# Reading a minibinder's interface with a YkgJ family protein

The starting design is a 94-residue helical minibinder that lays its third and fourth helices against its target, a YkgJ family cysteine cluster protein from Euryarchaeota. All structures and binding effects here are computed, not measured in a laboratory.

Target sequence: MSIMATFVCTRCGKCCMSLGRHIRIERSISPVQHYVRDAISGEVTLVSIHPDNRALFSEGALEGGCPFLRKGGDAPFTCTIYGMRPRICREFRCRTMVITGPDGEEAGYVKGRRTLVTSDPVLEALWQKIPPGAGDGVIREILGRNSYHAEPLT

Starting binder: GLEEIRRRLRRGLDRAKENELSPEEFFRLMRRLAREFERLVRRRGSRRGRRRMVREAQRRLYPVFFDIFNYYQEEEEAFDLIDEFIRVFERFEQ

Backbone model:
Amino acid sequence: MSIMATFVCTRCGKCCMSLGRHIRIERSISPVQHYVRDAISGEVTLVSIHPDNRALFSEGALEGGCPFLRKGGDAPFTCTIYGMRPRICREFRCRTMVITGPDGEEAGYVKGRRTLVTSDPVLEALWQKIPPGAGDGVIREILGRNSYHAEPLT
Amino acid sequence: GLEEIRRRLRRGLDRAKENELSPEEFFRLMRRLAREFERLVRRRGSRRGRRRMVREAQRRLYPVFFDIFNYYQEEEEAFDLIDEFIRVFERFEQ
């Protein structure tokens, strides 16, 4: 399945703290090489700690999240195995809806249940009028009245 | 069976996205289905049969669990409920 938009991880750490609780070190070959199980799929991946992240990794795992996640570096969080992530991590996109503006270009997108990301002030204003519990159909209807088109990414 | 559990999870999520189920109602459905899944696995007559069911469930439920994670990524209860399925996977995959 083609990606609808190019995804670039912002290293905010949210999915690694939640989704990452299902990432388990099954067996360590060395301090830098580990077999990692994705408990959801049962798949096992051999990963290596990136050389640049070995010091961060040795500081010890954060409580409650992925064993390879650390605070610090050049972003709030660092995945110490980013280039070798298990399939579920590589496929995760954080986006649940894409919103196209009247000009046919992407005006914004939704993360998770209802978190809008946009630099379009008209879209931002319209979004504030949508009740927090509104379903996809209601969102699509309200935005559509102003020629914004929402496409759920299911 | 397993396919019915998958269909009910998928349909439940779709309904939740339309606000036809509240988050609480969807989470109750997930909990019910986790219990039904465990019973389905336990009723297999052999260890090999139970392991086979778990492996099949891991493949078939992965897409809907992925979408649940993506949609409810800020709702801790959703992750806890997927853990209930995973506990069954881990108990019987050997």

The binder's helix 3 presents aromatic side chains to a largely nonpolar target surface that includes Leu19, Ile40, Ile88 and Phe92. Helix 4 turns acidic side chains toward target Arg21 and Arg24. Each step alters the parent, the best design so far, and every change is in the binder.

## Helix 3 and the nonpolar surface

Gln58Phe, Phe66Met and Tyr71His together are expected to hurt badly. Phe58 spreads from target Ser41 onto Ile40 and Gly42, and Met66 keeps the old ring's partners. However, His71 loses a backbone hydrogen bond to target Arg113, and helix 1 loses hydrogen bonds to target Asp136 and Gly137. These losses may outweigh the added packing.

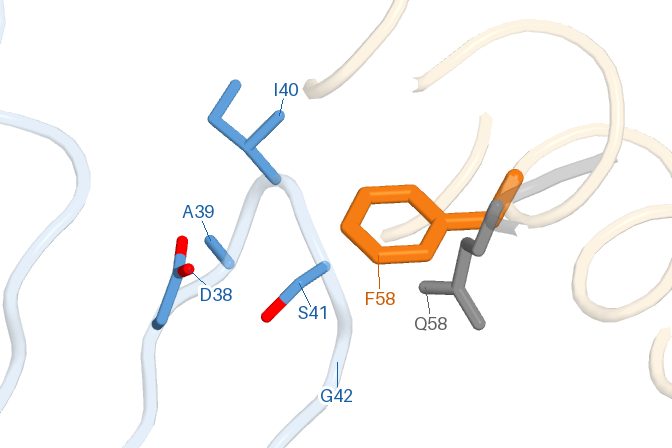
Gln58Phe beside target Ile40, Ser41 and Gly42, with the old side chain gray, the new one orange and target residues blue. Dashes in these pictures mark polar contacts in a single prediction; the description keeps to bonds found in a majority of the models.

Phe69His with Tyr71Gln should make little difference, so the parent stays. His69 trades target His22 and Ile40 for Phe92 and a hydrogen bond to the Leu19 backbone. Gln71 also loses the backbone bond to target Arg113, suggesting that this loss alone does not explain the previous step.

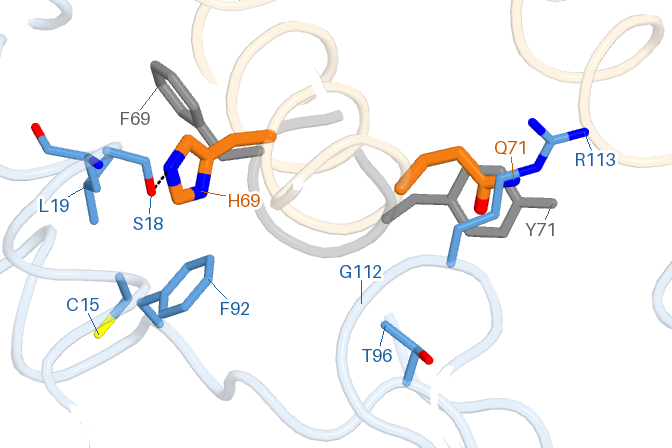
Phe69His and Tyr71Gln with target Leu19, Phe92 and Arg113.

Phe69Leu and Asn70Met are expected to help, and both enter the parent. Leu69 only grazes the surface the ring covered. Met70 gives up a hydrogen bond to the target's Arg95 backbone but lies along Phe92 and Arg93, while binder Gln73 gains contacts with those same residues. Better packing around target Phe92 is a plausible reason, though neither change is isolated.

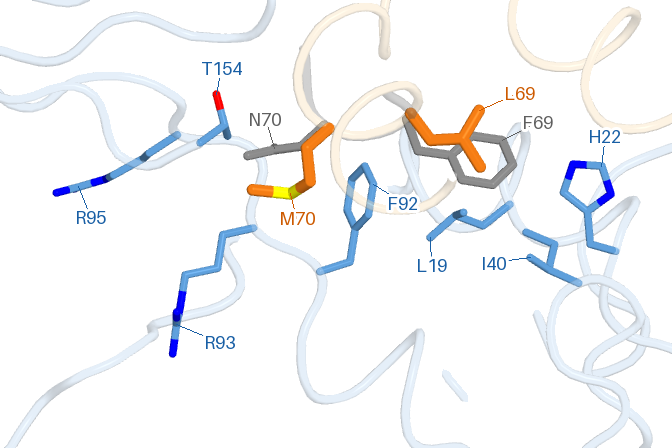
Asn70Met and Phe69Leu among target Leu19, Ile40, Phe92 and Arg93.

## Where helices 3 and 4 meet the target

The combination of Asn19Gly, Gln58His and Ile86Glu is expected to hurt. Gly19 loses a hydrogen bond to target Gly133, while His58 gains one to the target's Ile40 backbone. Glu86 bonds with target His22 and Arg24 but leaves Ile40. A salt bridge may not repay the cost of taking a charge out of water at this partly nonpolar site.

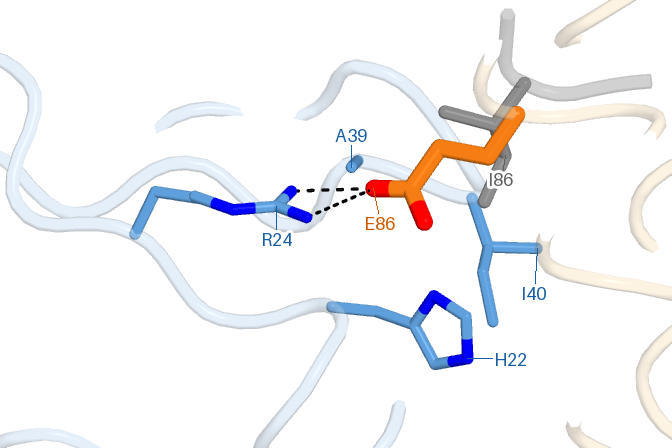
Ile86Glu with target His22, Arg24, Ala39 and Ile40.

For Met70Glu with Phe79His, the prediction is neutral, and neither is kept. Glu70 still touches target Phe92 and replaces packing against Arg93 with a hydrogen bond to its backbone. His79 exchanges target Leu19 for a hydrogen bond to His22. Polar gains may roughly balance the lost packing.

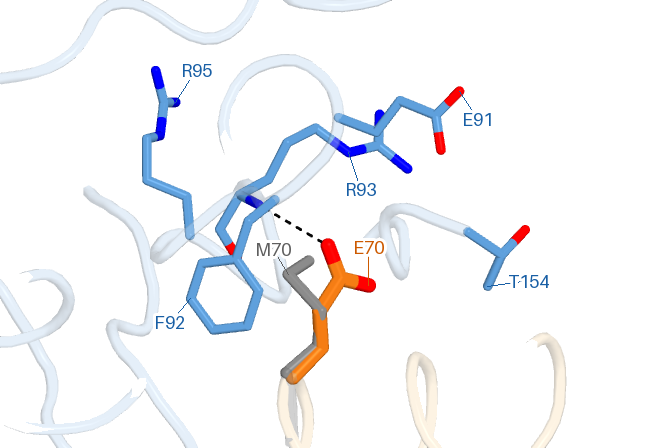
Met70Glu beside target Phe92 and Arg93.

Gln58Met and Ile82Gln are expected neither to help nor to hurt, leaving the parent in place. Met58 rests against target Ser41 as glutamine did, and Gln82 keeps target Ile40 while adding His22. The old contacts survive, which fits the outcome.

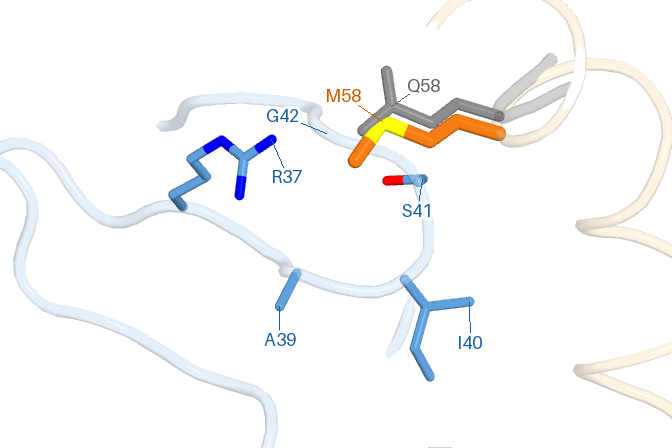
Gln58Met near target Ile40 and Ser41.

Glu75Asp, Glu76Asp and Ile86His are expected to hurt severely. Asp75 gains a salt bridge to target Arg113, but Asp76, a carbon shorter than glutamate, loses its bridge to target Arg21. His86, like Glu86 earlier, lets go of target Ile40. Either loss could matter.

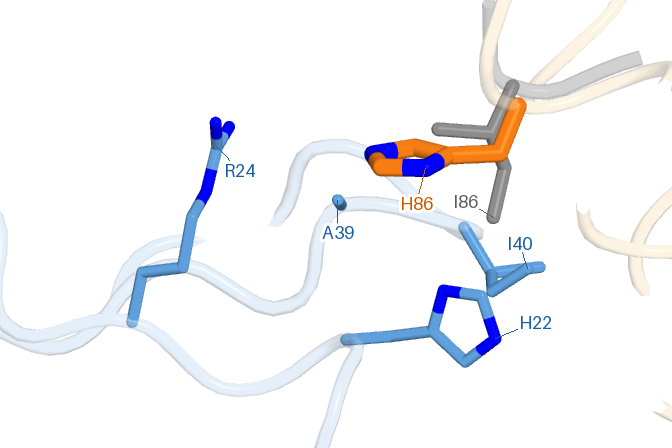
Ile86His facing target His22, Ala39 and Ile40.

Pairing Tyr62Arg with Glu90Trp is expected to hurt. Arg62 forms a salt bridge with target Glu91, but abandons Ile40 and Ile88 and brings positive charge close to Arg87. Trp90 leans on target Arg24 in place of a salt bridge. The tyrosine ring may suit its mixed surroundings better than a charge, although the pair cannot be separated.

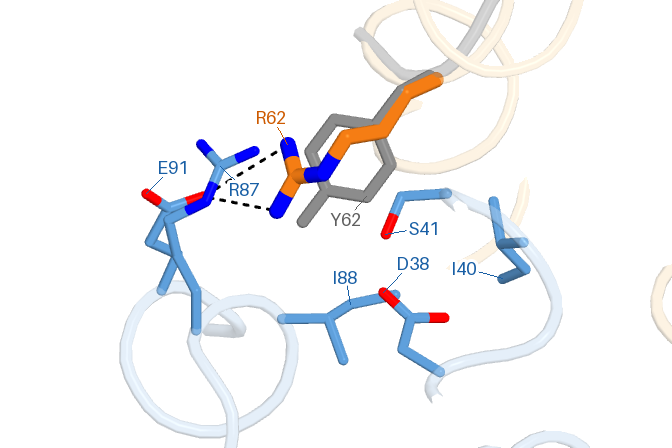
Tyr62Arg among target Ser41, Arg87, Ile88 and Glu91.

## The binder's loops and neighbouring helices

Asn19Gly and Phe79His are expected to help, and this variant becomes the parent. Gly19 drops the hydrogen bond to target Gly133. His79 leaves target Leu19 to touch and hydrogen-bond with His22, using a ring nitrogen that phenylalanine lacks. Glycine might also ease the loop's turn. Both changes appeared earlier in combinations that brought no gain, so neither earns the credit alone.

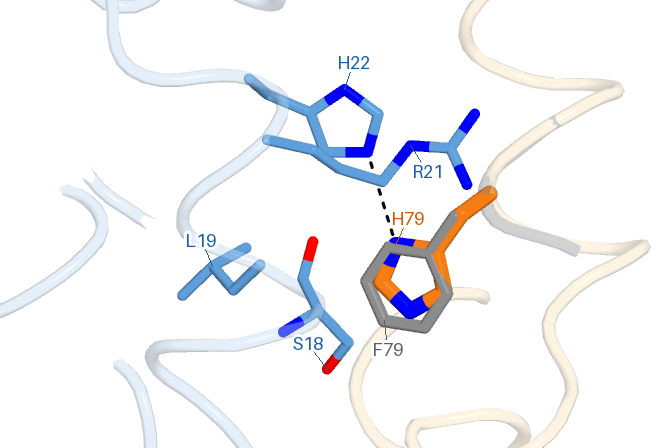
Phe79His with target Ser18, Leu19, Arg21 and His22.

With Glu74Met and Phe89Val, the step is expected to hurt greatly. Met74 swaps a hydrogen bond to target Thr115 for packing against Lys14, Phe92 and Cys94. Val89 loses the ring's faint contact with target Ala39 and Ile40. Helix 1 also sheds hydrogen bonds to target Thr154 and Gly137, but the contacts do not clearly explain so large an effect.

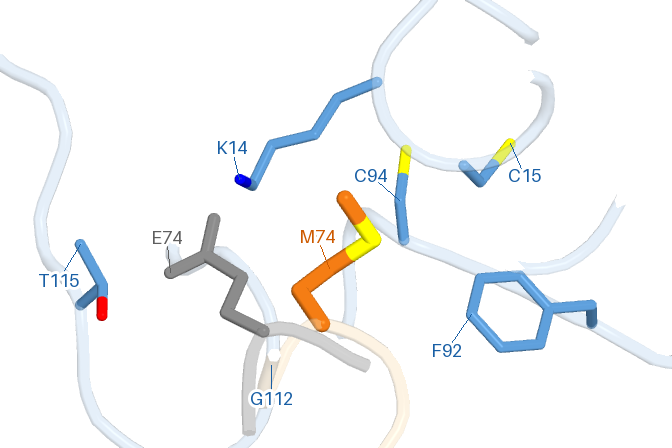
Glu74Met near target Lys14, Phe92, Cys94 and Thr115.

Gln73Ile plus Asp83Glu is predicted to be neutral and is set aside. Ile73 moves from target Cys94 and Gly112 toward Cys15 and Ser18, keeping Phe92. Glu83 switches its salt bridge from target Arg21 to Arg24 and still bonds to His22. Each seems to find comparable partners.

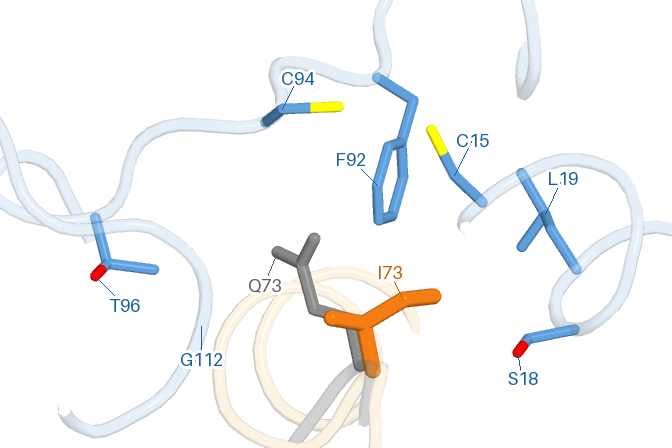
Gln73Ile among target Cys15, Ser18, Phe92 and Cys94.

Met70Gln and Ile86Val leave predicted binding about level, so the parent stands. Gln70 retains target Phe92 and Thr154 and adds a hydrogen bond to the Arg93 backbone. Val86 loses target His22 but, unlike glutamate or histidine there, holds on to Ile40, as suits a branched nonpolar side chain.

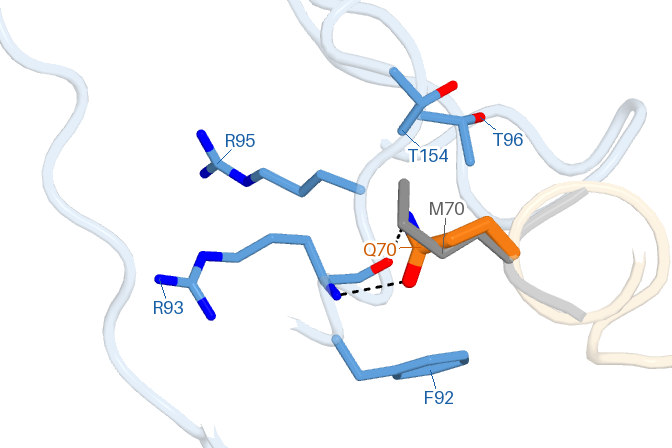
Met70Gln beside target Phe92, Arg93 and Thr154.

Leu69His together with Ile82Leu is expected to hurt. His69 settles against target Leu19 and Phe92, whereas Leu82 loses target Ile40 and only brushes His22. Binder His79 also loses its hydrogen bond to target His22. Since His69 was tolerated in an earlier pair, loosening around helix 4 is a reasonable suspect.

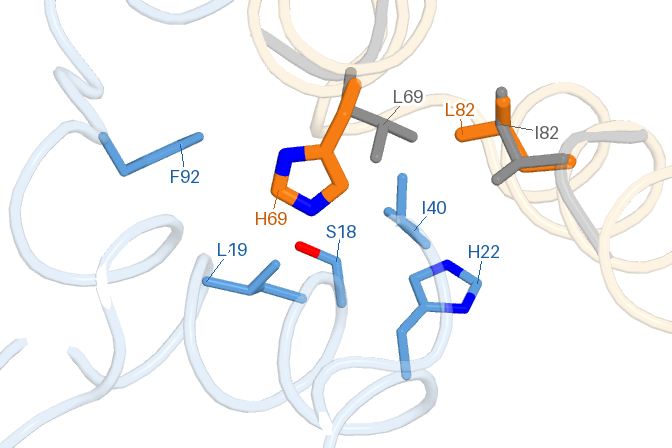
Leu69His and Ile82Leu with target Leu19, His22, Ile40 and Phe92.

## The charged rim and adjoining surface

Asp83Tyr and Glu93Met are expected to hurt. Tyr83 lies against target His22, without the aspartate's hydrogen bond to it or its salt bridge to Arg21. Met93 loses a marginal contact with target Arg37. Removing acids from this arginine-rich region probably costs favorable electrostatics.

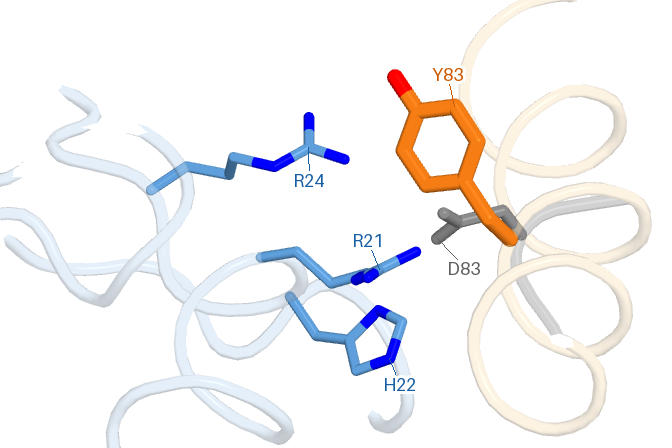
Asp83Tyr facing target Arg21, His22 and Arg24.

Combining Tyr62Asn, Phe66Trp and Glu90Asp is expected to hurt a great deal. Trp66 and Asp90 keep their predecessors' partners, but the small Asn62 loses target Ile88 and scarcely reaches Ile40, Ser41 and Arg87. The missing tyrosine is the most visible loss, though tryptophan's bulk could contribute.

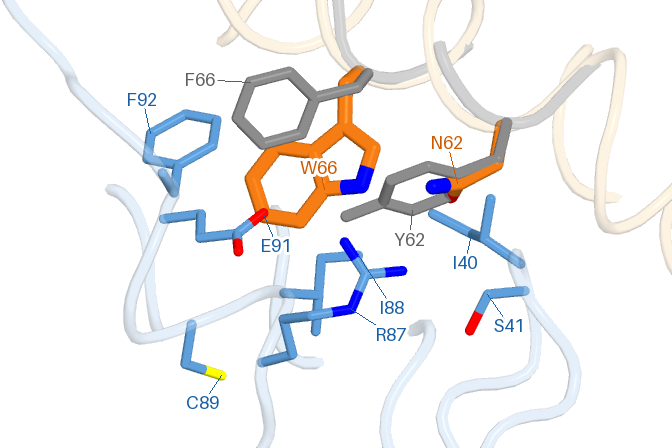
Tyr62Asn and Phe66Trp near target Arg87, Ile88, Glu91 and Phe92.

From Glu74Tyr and Phe89Asp, little net effect is expected, and the parent is unchanged. Tyr74 leaves target Thr115 for Lys14, Cys15 and Ser18, and Asp89 has no lasting target contact. Helix 1 loses the same bonds as with Glu74Met and Phe89Val. Here, new hydrogen bonds elsewhere to target Ala39, Arg93 and Arg114 may compensate.

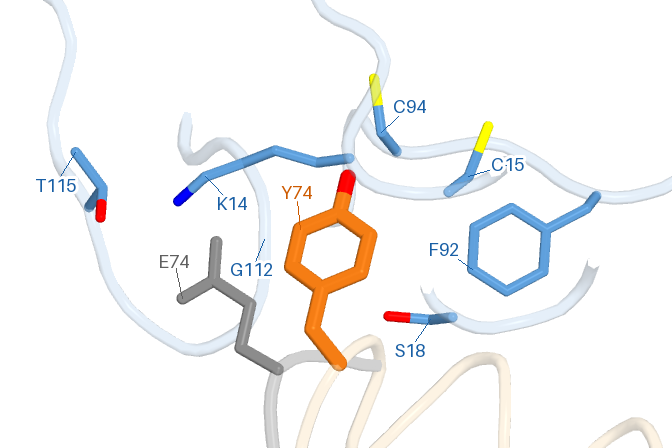
Glu74Tyr with target Lys14, Cys15, Ser18 and Thr115.

Leu81Ala with Glu90Arg is predicted to change little and is not adopted. Binder position 81 makes no sustained target contact either way. Arg90 replaces the salt bridge to target Arg24 with packing against it, despite their like charges, suggesting that the bridge is dispensable.

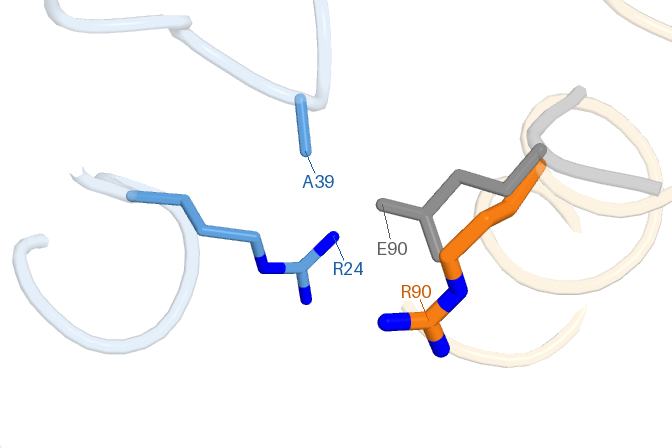
Glu90Arg beside target Arg24 and Ala39.

Phe66Leu, Ile86Val and Glu90Arg are expected to help, and all are kept. Leu66 releases target Ile88 but retains Glu91 and Phe92, and Val86 touches target His22 and Ile40. Arg90 lies along target Arg24 and now hydrogen-bonds to the Arg21 backbone, while binder Tyr62 regains its bond to target Glu91. The smaller nonpolar side chains may let the helices settle differently, but the gain belongs to the combination.

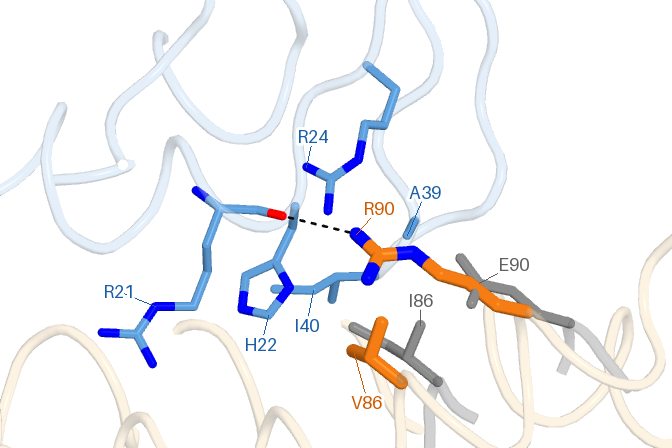
Ile86Val and Glu90Arg with target Arg21, His22, Arg24 and Ile40.

## What this target wants from a binder

The best design carries Asn19Gly, Phe66Leu, Phe69Leu, Asn70Met, Phe79His, Ile86Val and Glu90Arg. Together they are expected to help greatly relative to the start, and the interface is confidently predicted.

Final binder: GLEEIRRRLRRGLDRAKEGELSPEEFFRLMRRLAREFERLVRRRGSRRGRRRMVREAQRRLYPVFLDILMYYQEEEEAHDLIDEFVRVFRRFEQ

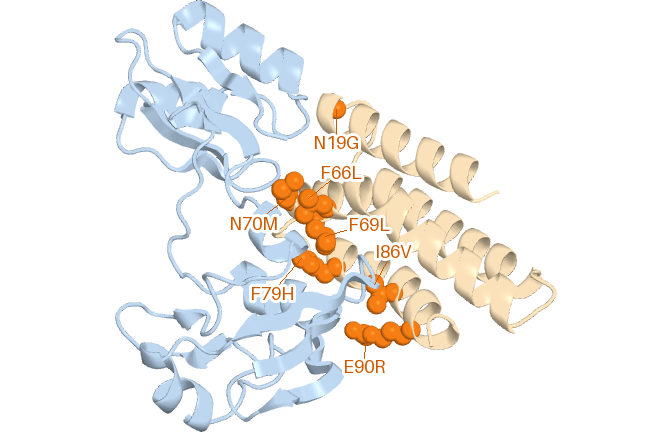
The whole final complex, with the target pale blue, the binder pale orange and side chains that differ from the start as orange spheres.

The predictions favor a well-fitted, mostly nonpolar centre. On the binder's helix 3, that means Tyr62 against target Arg87, Ile88 and Glu91, and Phe65, never varied, against target Ile40. Leucine suffices at binder positions 66 and 69. Position 70 suits a long side chain reaching target Phe92, with glutamine and glutamate tolerated in place of methionine.

On helix 4, the predictions favor side chains at 82 and 86 that stay in touch with target Ile40, with valine or isoleucine at 86. Histidine fits at binder position 79, and acids at 80 and 83 suit the region around target Arg21 and His22. Binder position 90 need not be acidic, and loop position 19 accepts glycine.

The predictions disfavor combinations that put arginine or asparagine at binder position 62, a polar residue at 86, or tyrosine at 83. Because every step combines changes, these preferences are inferences, and a new salt bridge or a larger side chain is no guarantee of stronger predicted binding.